Designing a minibinder for an IclR family regulator domain

The target is an IclR family transcriptional regulator C-terminal domain-containing protein from Pseudonocardiaceae, possibly just one domain of it. The site spans helices near both ends of its chain, part of a beta sheet and neighbouring loops.

Target sequence: MRAAEPVMHSLSADLEETSHLCVLRDREVLTLLSVSGHSFRVHEWEGRGVPADRTSAGRVLLFDATPDELYVRFPGHPALPALWTTIRAARDEGFARVAEEFEAGLSGVSAPVRDFRGRVVAALNISAPHARIGSRLAEAGTRTVTAADVVSAHLGWEPEPPPGRMT

Starting binder, 81 residues: DDDDDDDYVILVDIEDPDSDDYFILHGTILGDDGDLYYIEAIYRRSDGKLEIIKSNAGDEDIIREAREYLEEFIEHLERRR

Computed backbone of the complex, before any changes:
Amino acid sequence: MRAAEPVMHSLSADLEETSHLCVLRDREVLTLLSVSGHSFRVHEWEGRGVPADRTSAGRVLLFDATPDELYVRFPGHPALPALWTTIRAARDEGFARVAEEFEAGLSGVSAPVRDFRGRVVAALNISAPHARIGSRLAEAGTRTVTAADVVSAHLGWEPEPPPGRMT
Amino acid sequence: DDDDDDDYVILVDIEDPDSDDYFILHGTILGDDGDLYYIEAIYRRSDGKLEIIKSNAGDEDIIREAREYLEEFIEHLERRR
């Protein structure tokens, strides 16, 4: 939590948008931390979160899920194969993006925060008005991945070297 | 066990990670009841002991899982040093 704050401040300053650190509770996304301008906020959450299947943060938090785990987590979901395809595509890209899919006028990017075991334990999210961020979601996503990797390093995560490297 | 991580999401933060003497660890735990809990622990390098300083978790299972996670995390950090 504390190690994420300076990273989130830098990311929010770079993009001039609010950043969030999010976790998965069942099929909902809970925001634990937010940074906007010079403000840092720790949320004490007792209510409902937002649906994980429809947000960039939720898709990232599901990166490690199997098809069976999605079936159990979202019983009766009308489009599980499409959801699975969307999650896999985002995992292959290294981050998730949503352009107005959950709420009109808002777009977001999210990147995985991994612990020492390599598991996704949180998502680092940027959510902003589509008019401000919609034309640069790929750039925002890449910057968010870089920030998320710094947070992950504090959790003991060590990325593998690129393939094909000779030593 | 494969099941011990399914019920809990644990985020750990280390205060003074460069200290040679001890680490202070702050854990945020999402319990299987859907509530968020906090744990603060100290690890002393001189004797290798992890001590829970404070927590708002009343459930013995949540405390046990958090301790196991923190011990595994410390083992990982010590291997990298």

All structures and binding outcomes here come from computer predictions, not measurements. Each round mutates the binder and compares it with the reference, the best design so far.

1. Does Arg80→Met make the binder stick better to the target? No, predicted binding stays roughly where it was. In the binder's second helix, Arg80 lies against target Glu158 and forms a salt bridge with it. Methionine keeps the contact without the charge, so the bridge seems dispensable. The reference stands.

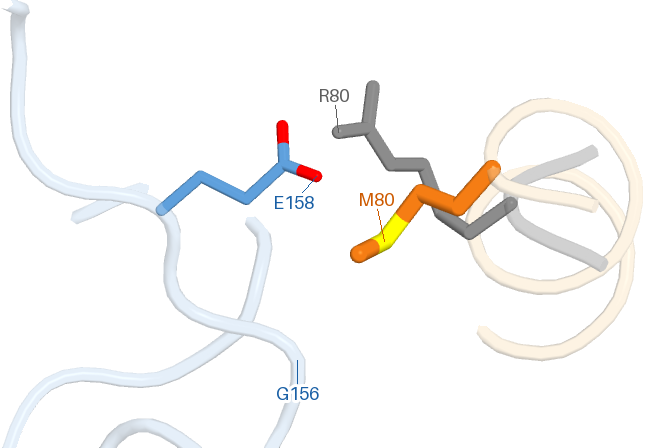
Arg80→Met near target Gly156 and Glu158, with the old side chain gray, the new one orange and target residues blue. Here and below, any dashes link polar atoms that lie close in one sampled model; the discussion ignores those that don't recur across predictions.

2. Is Glu15→Lys an improvement over the reference? No, it is predicted to be on par, and is not kept. Glu15, in a binder loop, pairs with target Arg2, while lysine finds no lasting partner. This salt bridge also appears to contribute little.

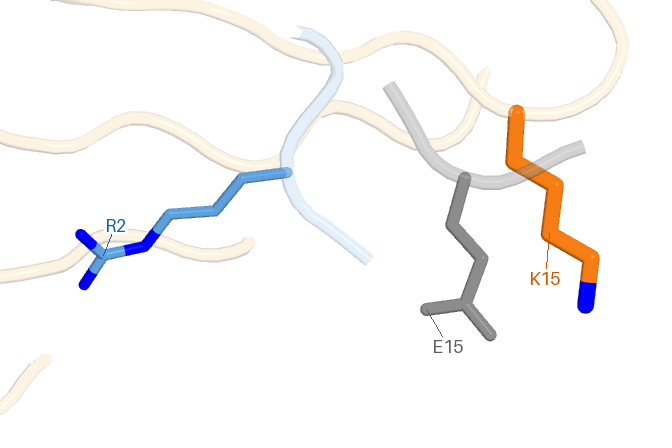
Glu15→Lys beside target Arg2.

3. Is the binder improved by His76→Ile? It appears not; predicted binding worsens, so histidine stays. From the second helix, His76 touches target Phe116 and Gly156 and hydrogen-bonds to the Gly156 backbone. Isoleucine's side chain cannot make that bond, a plausible cause, though the variant has no reliable bound model to inspect.

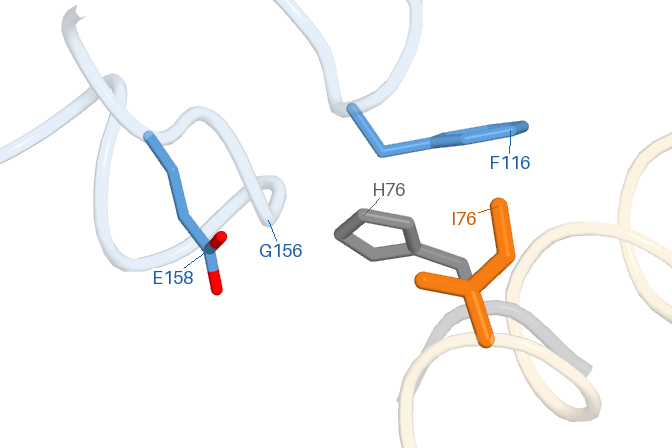
His76→Ile laid onto the earlier design's pose, with target Phe116, Gly156 and Glu158.

4. Is Asp13→Met bad news for binding? Yes, predicted binding suffers, and the mutation is dropped. Asp13, on the binder's first strand, rests against target Met1 and Arg2 and hydrogen-bonds to the backbone of Arg2 and Ala3. Flexible methionine may give up those bonds without a good fit in return, but its placement is uncertain.

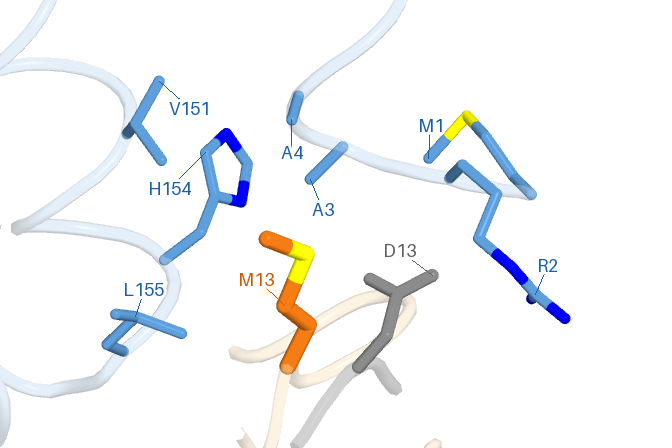
Asp13→Met among target Met1, Arg2, Ala3, Ala4, Val151, His154 and Leu155.

5. Is Asp13→Ser + Leu30→Tyr better, worse or the same as the reference? About the same, by prediction, so neither is kept. The binder shifts, and Ser13 trades aspartate's contacts for target His154. On the binder's second strand, Leu30 only grazes target Leu24, whereas the larger tyrosine reaches target Val23, Leu30 and Leu32. A gain could be offsetting a loss, but the two effects cannot be separated.

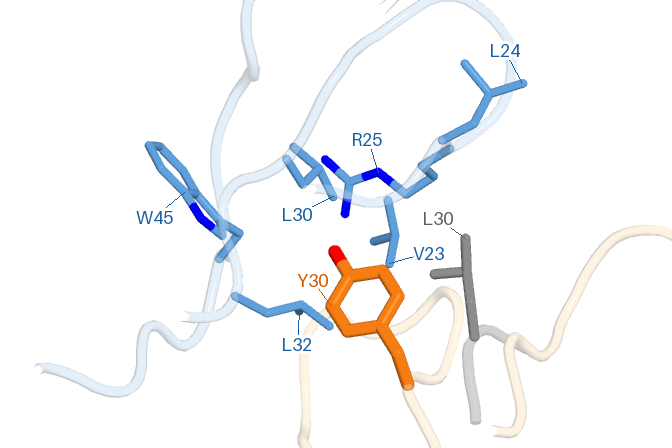
Binder Leu30→Tyr with target Val23, Leu24, Arg25, Leu30, Leu32 and Trp45.

6. Does Asp13→Tyr + Glu72→Arg strengthen binding? No, it is predicted to weaken it, and both are discarded. Tyrosine replaces the aspartate that bonds to the target's backbone. Arginine reverses the charge of a second-helix residue lying against target Phe116, whose neighbour Arg117 is also positive. With no trustworthy model of the complex, either could be responsible.

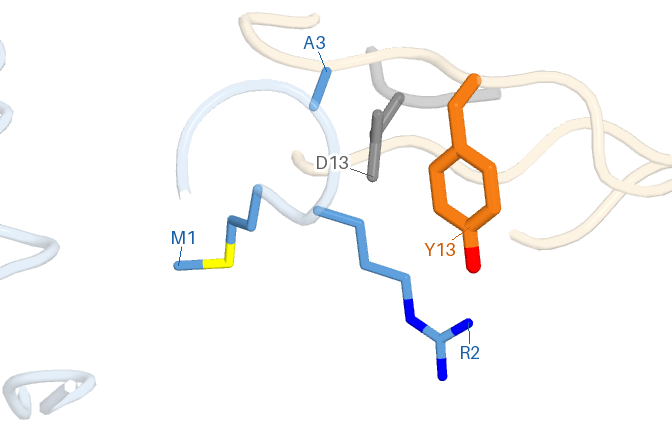
Asp13→Tyr near target Met1, Arg2 and Ala3.

7. Does Leu11→Ile improve on the reference? No, the two are predicted to be level, and leucine stays. On the first strand, Leu11 contacts target Met1 and Val121; isoleucine keeps only Val121. Either branched hydrocarbon seems adequate for this nonpolar patch.

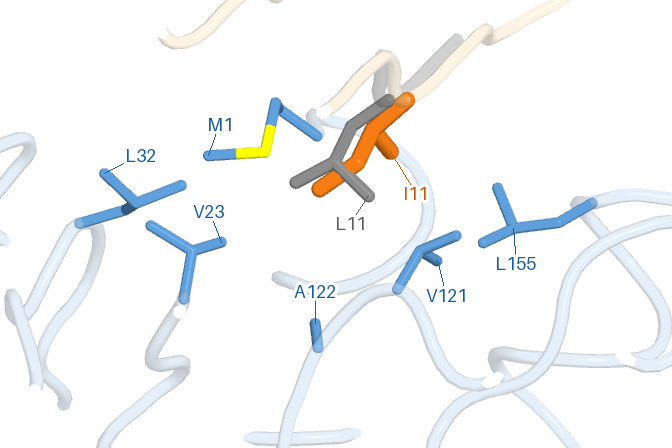
Leu11→Ile among target Met1, Val23, Leu32, Val121, Ala122 and Leu155.

8. Is the binder helped by Tyr69→Phe + Arg80→Ala? Apparently not; predicted binding falls, and the reference stands. Tyr69, in the second helix, hydrogen-bonds to target Asp115 and leans on Phe116 and Arg117. Phenylalanine lacks its hydroxyl, while alanine removes the long side chain that meets target Glu158. Round 1 makes the hydroxyl a suspect, but neither mutation is tested alone, and no dependable pose emerges.

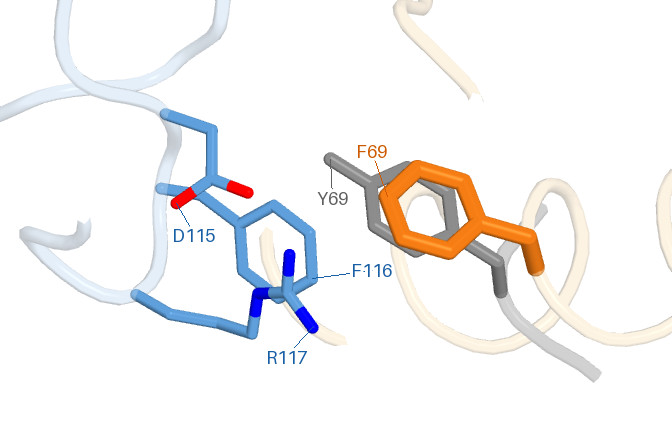
Tyr69→Phe beside target Asp115, Phe116 and Arg117.

9. Is Glu72→Gln bad news for binding? No, the prediction is neutral, and glutamate remains. Both side chains lie against target Phe116, suggesting that their shared shape matters more than the negative charge.

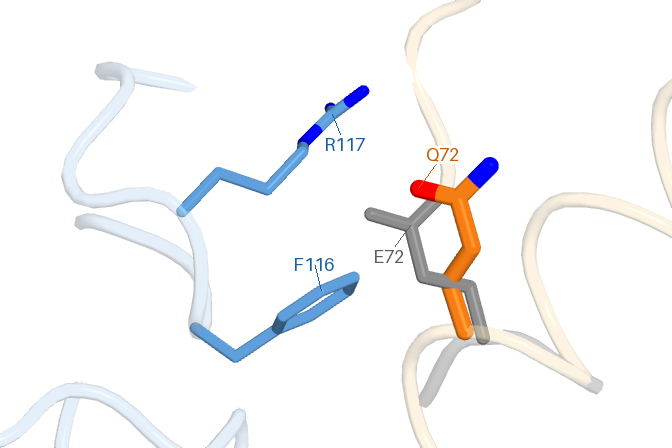
Glu72→Gln beside target Phe116 and Arg117.

10. Does Phe73→Gln leave binding better, worse or the same? The same, as modelled, and it is not adopted. Phe73, in the second helix, nestles against target Phe116 and Leu155. Polar glutamine makes no consistent contact, and the binder docks differently. The contacts do not explain the tie, which says little about phenylalanine's worth in the original pose.

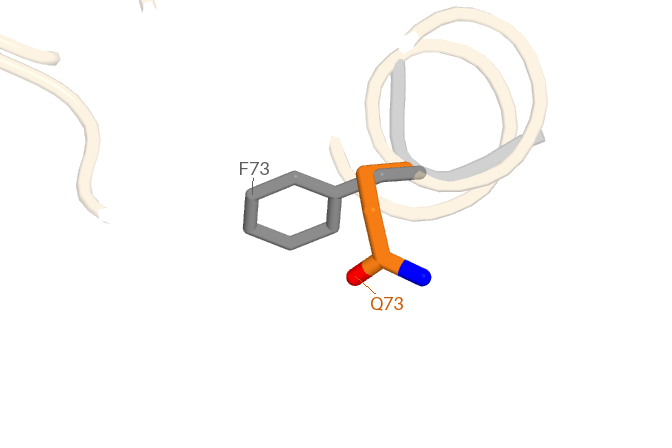
Phe73→Gln, with the old binder laid onto the new pose and no target residue close enough to draw.

11. Does Thr28→Ala + Leu30→Ala make the binder stick better? No, predicted binding is worse, so both residues stay. These second-strand side chains only brush target Met1 and Leu24, respectively, and the variant cannot be placed with confidence. Such light contacts hardly explain the loss; alanine, which favors helices, might unsettle the strand.

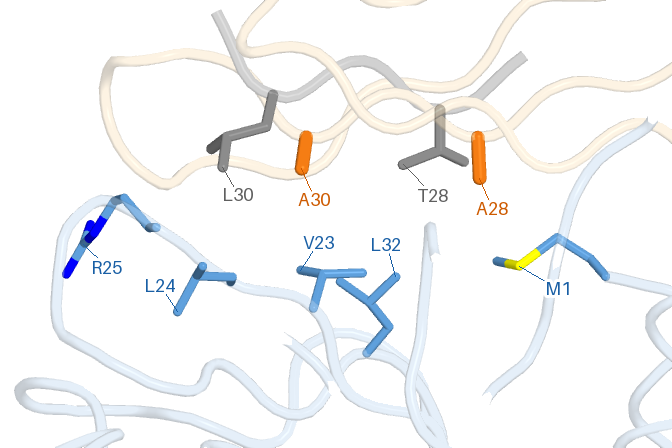
Binder Thr28→Ala + Leu30→Ala near target Met1, Val23, Leu24, Arg25 and Leu32.

12. Is Asp13→Phe an improvement over the reference? Yes, a predicted improvement, and it becomes the new reference. Aspartate's hydrogen bonds give way to a ring set against target Met1, Ala3 and Leu155. The binder shifts: its Val9 meets target Val23, its Thr28 meets Met1, and its Ile14 forms a backbone-to-backbone hydrogen bond with His154. Since methionine fares badly here, the rigid ring probably matters beyond being nonpolar. Tyrosine, tried only alongside another mutation, offers no clean comparison.

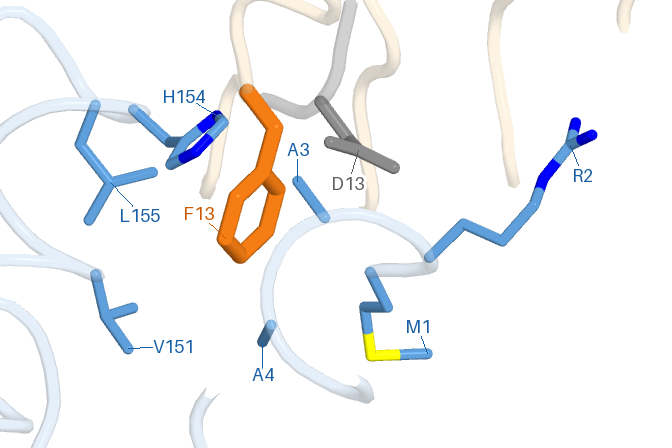
Asp13→Phe among target Met1, Arg2, Ala3, Ala4, Val151, His154 and Leu155.

13. Is the binder improved by His26→Asn? It appears so; predicted binding rises, and the mutation joins the reference. On the second strand, histidine has no stable target contact, and asparagine just skims target Arg2. Elsewhere, binder Leu36 gains contact with target Leu32. The benefit may be indirect, as the contacts at position 26 do not account for it.

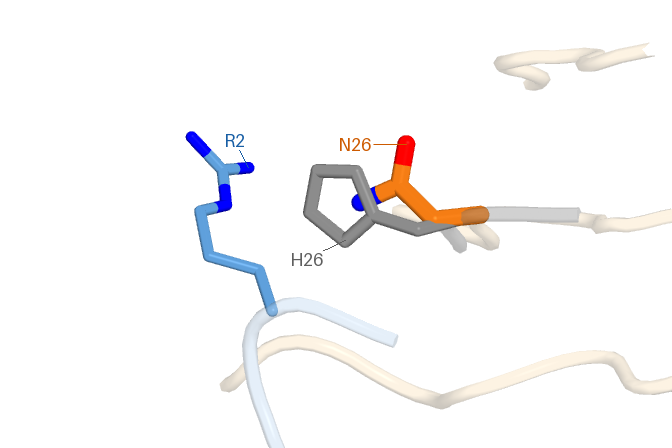
His26→Asn near target Arg2.

14. Is Phe13→Val bad news for binding? Yes, predicted binding suffers badly, and phenylalanine is retained. In the reference, the ring spans target Met1, Ala3, Ala4, His154 and Leu155. Valine reaches only Ala3, and binder Ile14 loses its backbone-to-backbone bond with His154. Valine is probably too short to fill the space and hold the strand in place.

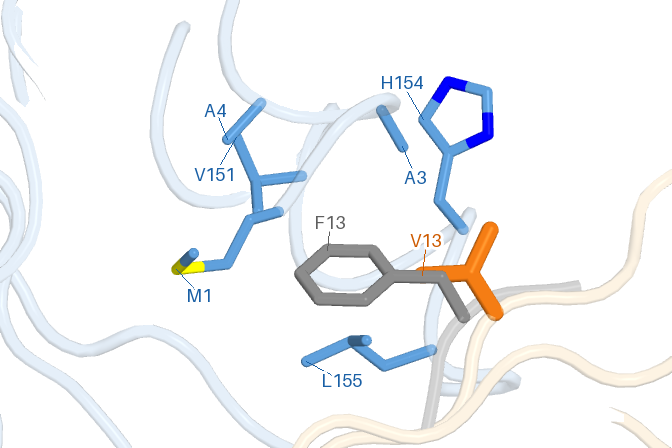
Phe13→Val among target Met1, Ala3, Ala4, Val151, His154 and Leu155.

15. Is Gly34→Asn better, worse or the same as the reference? Better, by prediction, and it is carried forward. On the binder's third strand, glycine's backbone hydrogen-bonds to target Trp45; asparagine bonds to target Arg25 instead. The backbones of binder Asp7 and Leu30 also gain bonds to Arg25, and binder Thr28 bonds to the target's Met1 backbone. Arginine is a rich hydrogen-bond donor, so surrounding it with acceptors plausibly explains the gain.

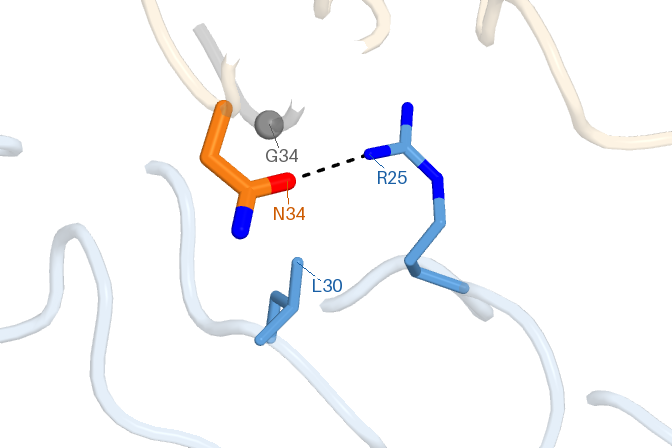
Gly34→Asn with target Arg25 and Leu30.

16. Does Asp1→Ser + Ile14→Val strengthen binding? Yes, predicted binding improves, and both are kept. Neither residue at the binder's first position holds on to the target. Val14 preserves isoleucine's backbone bonds to target His154 and also rests against it. Binder Leu11 gains target Ala122, while the new Asp7 and Thr28 bonds from round 15 and binder Pro17's contact with His154 disappear. Smaller valine may sit more snugly, but neither mutation can be credited alone.

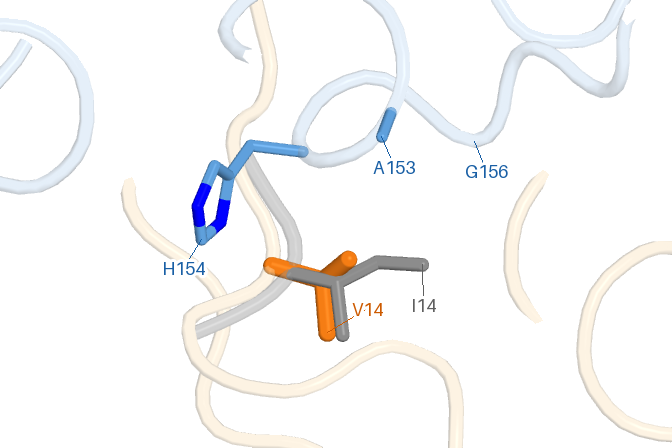
Ile14→Val beside target Ala153, His154 and Gly156.

The best design overall carries Asp1→Ser + Asp13→Phe + Ile14→Val + His26→Asn + Gly34→Asn. It is predicted to bind far better than the starting design, with a confidently modelled interface.

Final binder: SDDDDDDYVILVFVEDPDSDDYFILNGTILGDDNDLYYIEAIYRRSDGKLEIIKSNAGDEDIIREAREYLEEFIEHLERRR

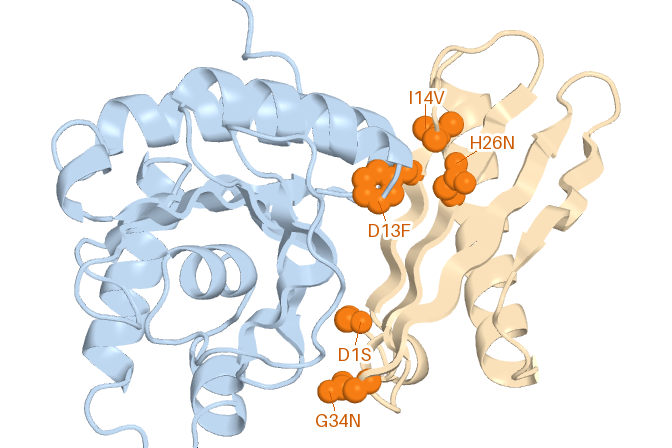
The final complex, with the target pale blue, the binder pale orange and side chains that differ from the start as orange spheres.

For this target, the predictions favor a first strand with phenylalanine at binder position 13, against target Met1, Ala3, Ala4 and Leu155, and a backbone at 14 bonded to target His154. Branched nonpolar residues at 9 and 11 cover target Val23, Val121 and Ala122. Target Arg25 suits hydrogen-bond acceptors, supplied by binder Asn34 and the backbone at 30 and 31, while binder Leu36 covers target Leu32 and Trp45. Asparagine is also preferred at 26, for unclear reasons.

On the second helix, binder Tyr69, Glu72, Phe73 and His76 gather around target Phe116. The predictions favor histidine at 76, bonded to the target's Gly156 backbone, and less certainly tyrosine at 69, bonded to Asp115. The original charges at binder positions 15, 72 and 80 look optional. They argue against methionine or valine at 13, isoleucine at 76, and the pairs Asp13→Tyr + Glu72→Arg, Tyr69→Phe + Arg80→Ala and Thr28→Ala + Leu30→Ala.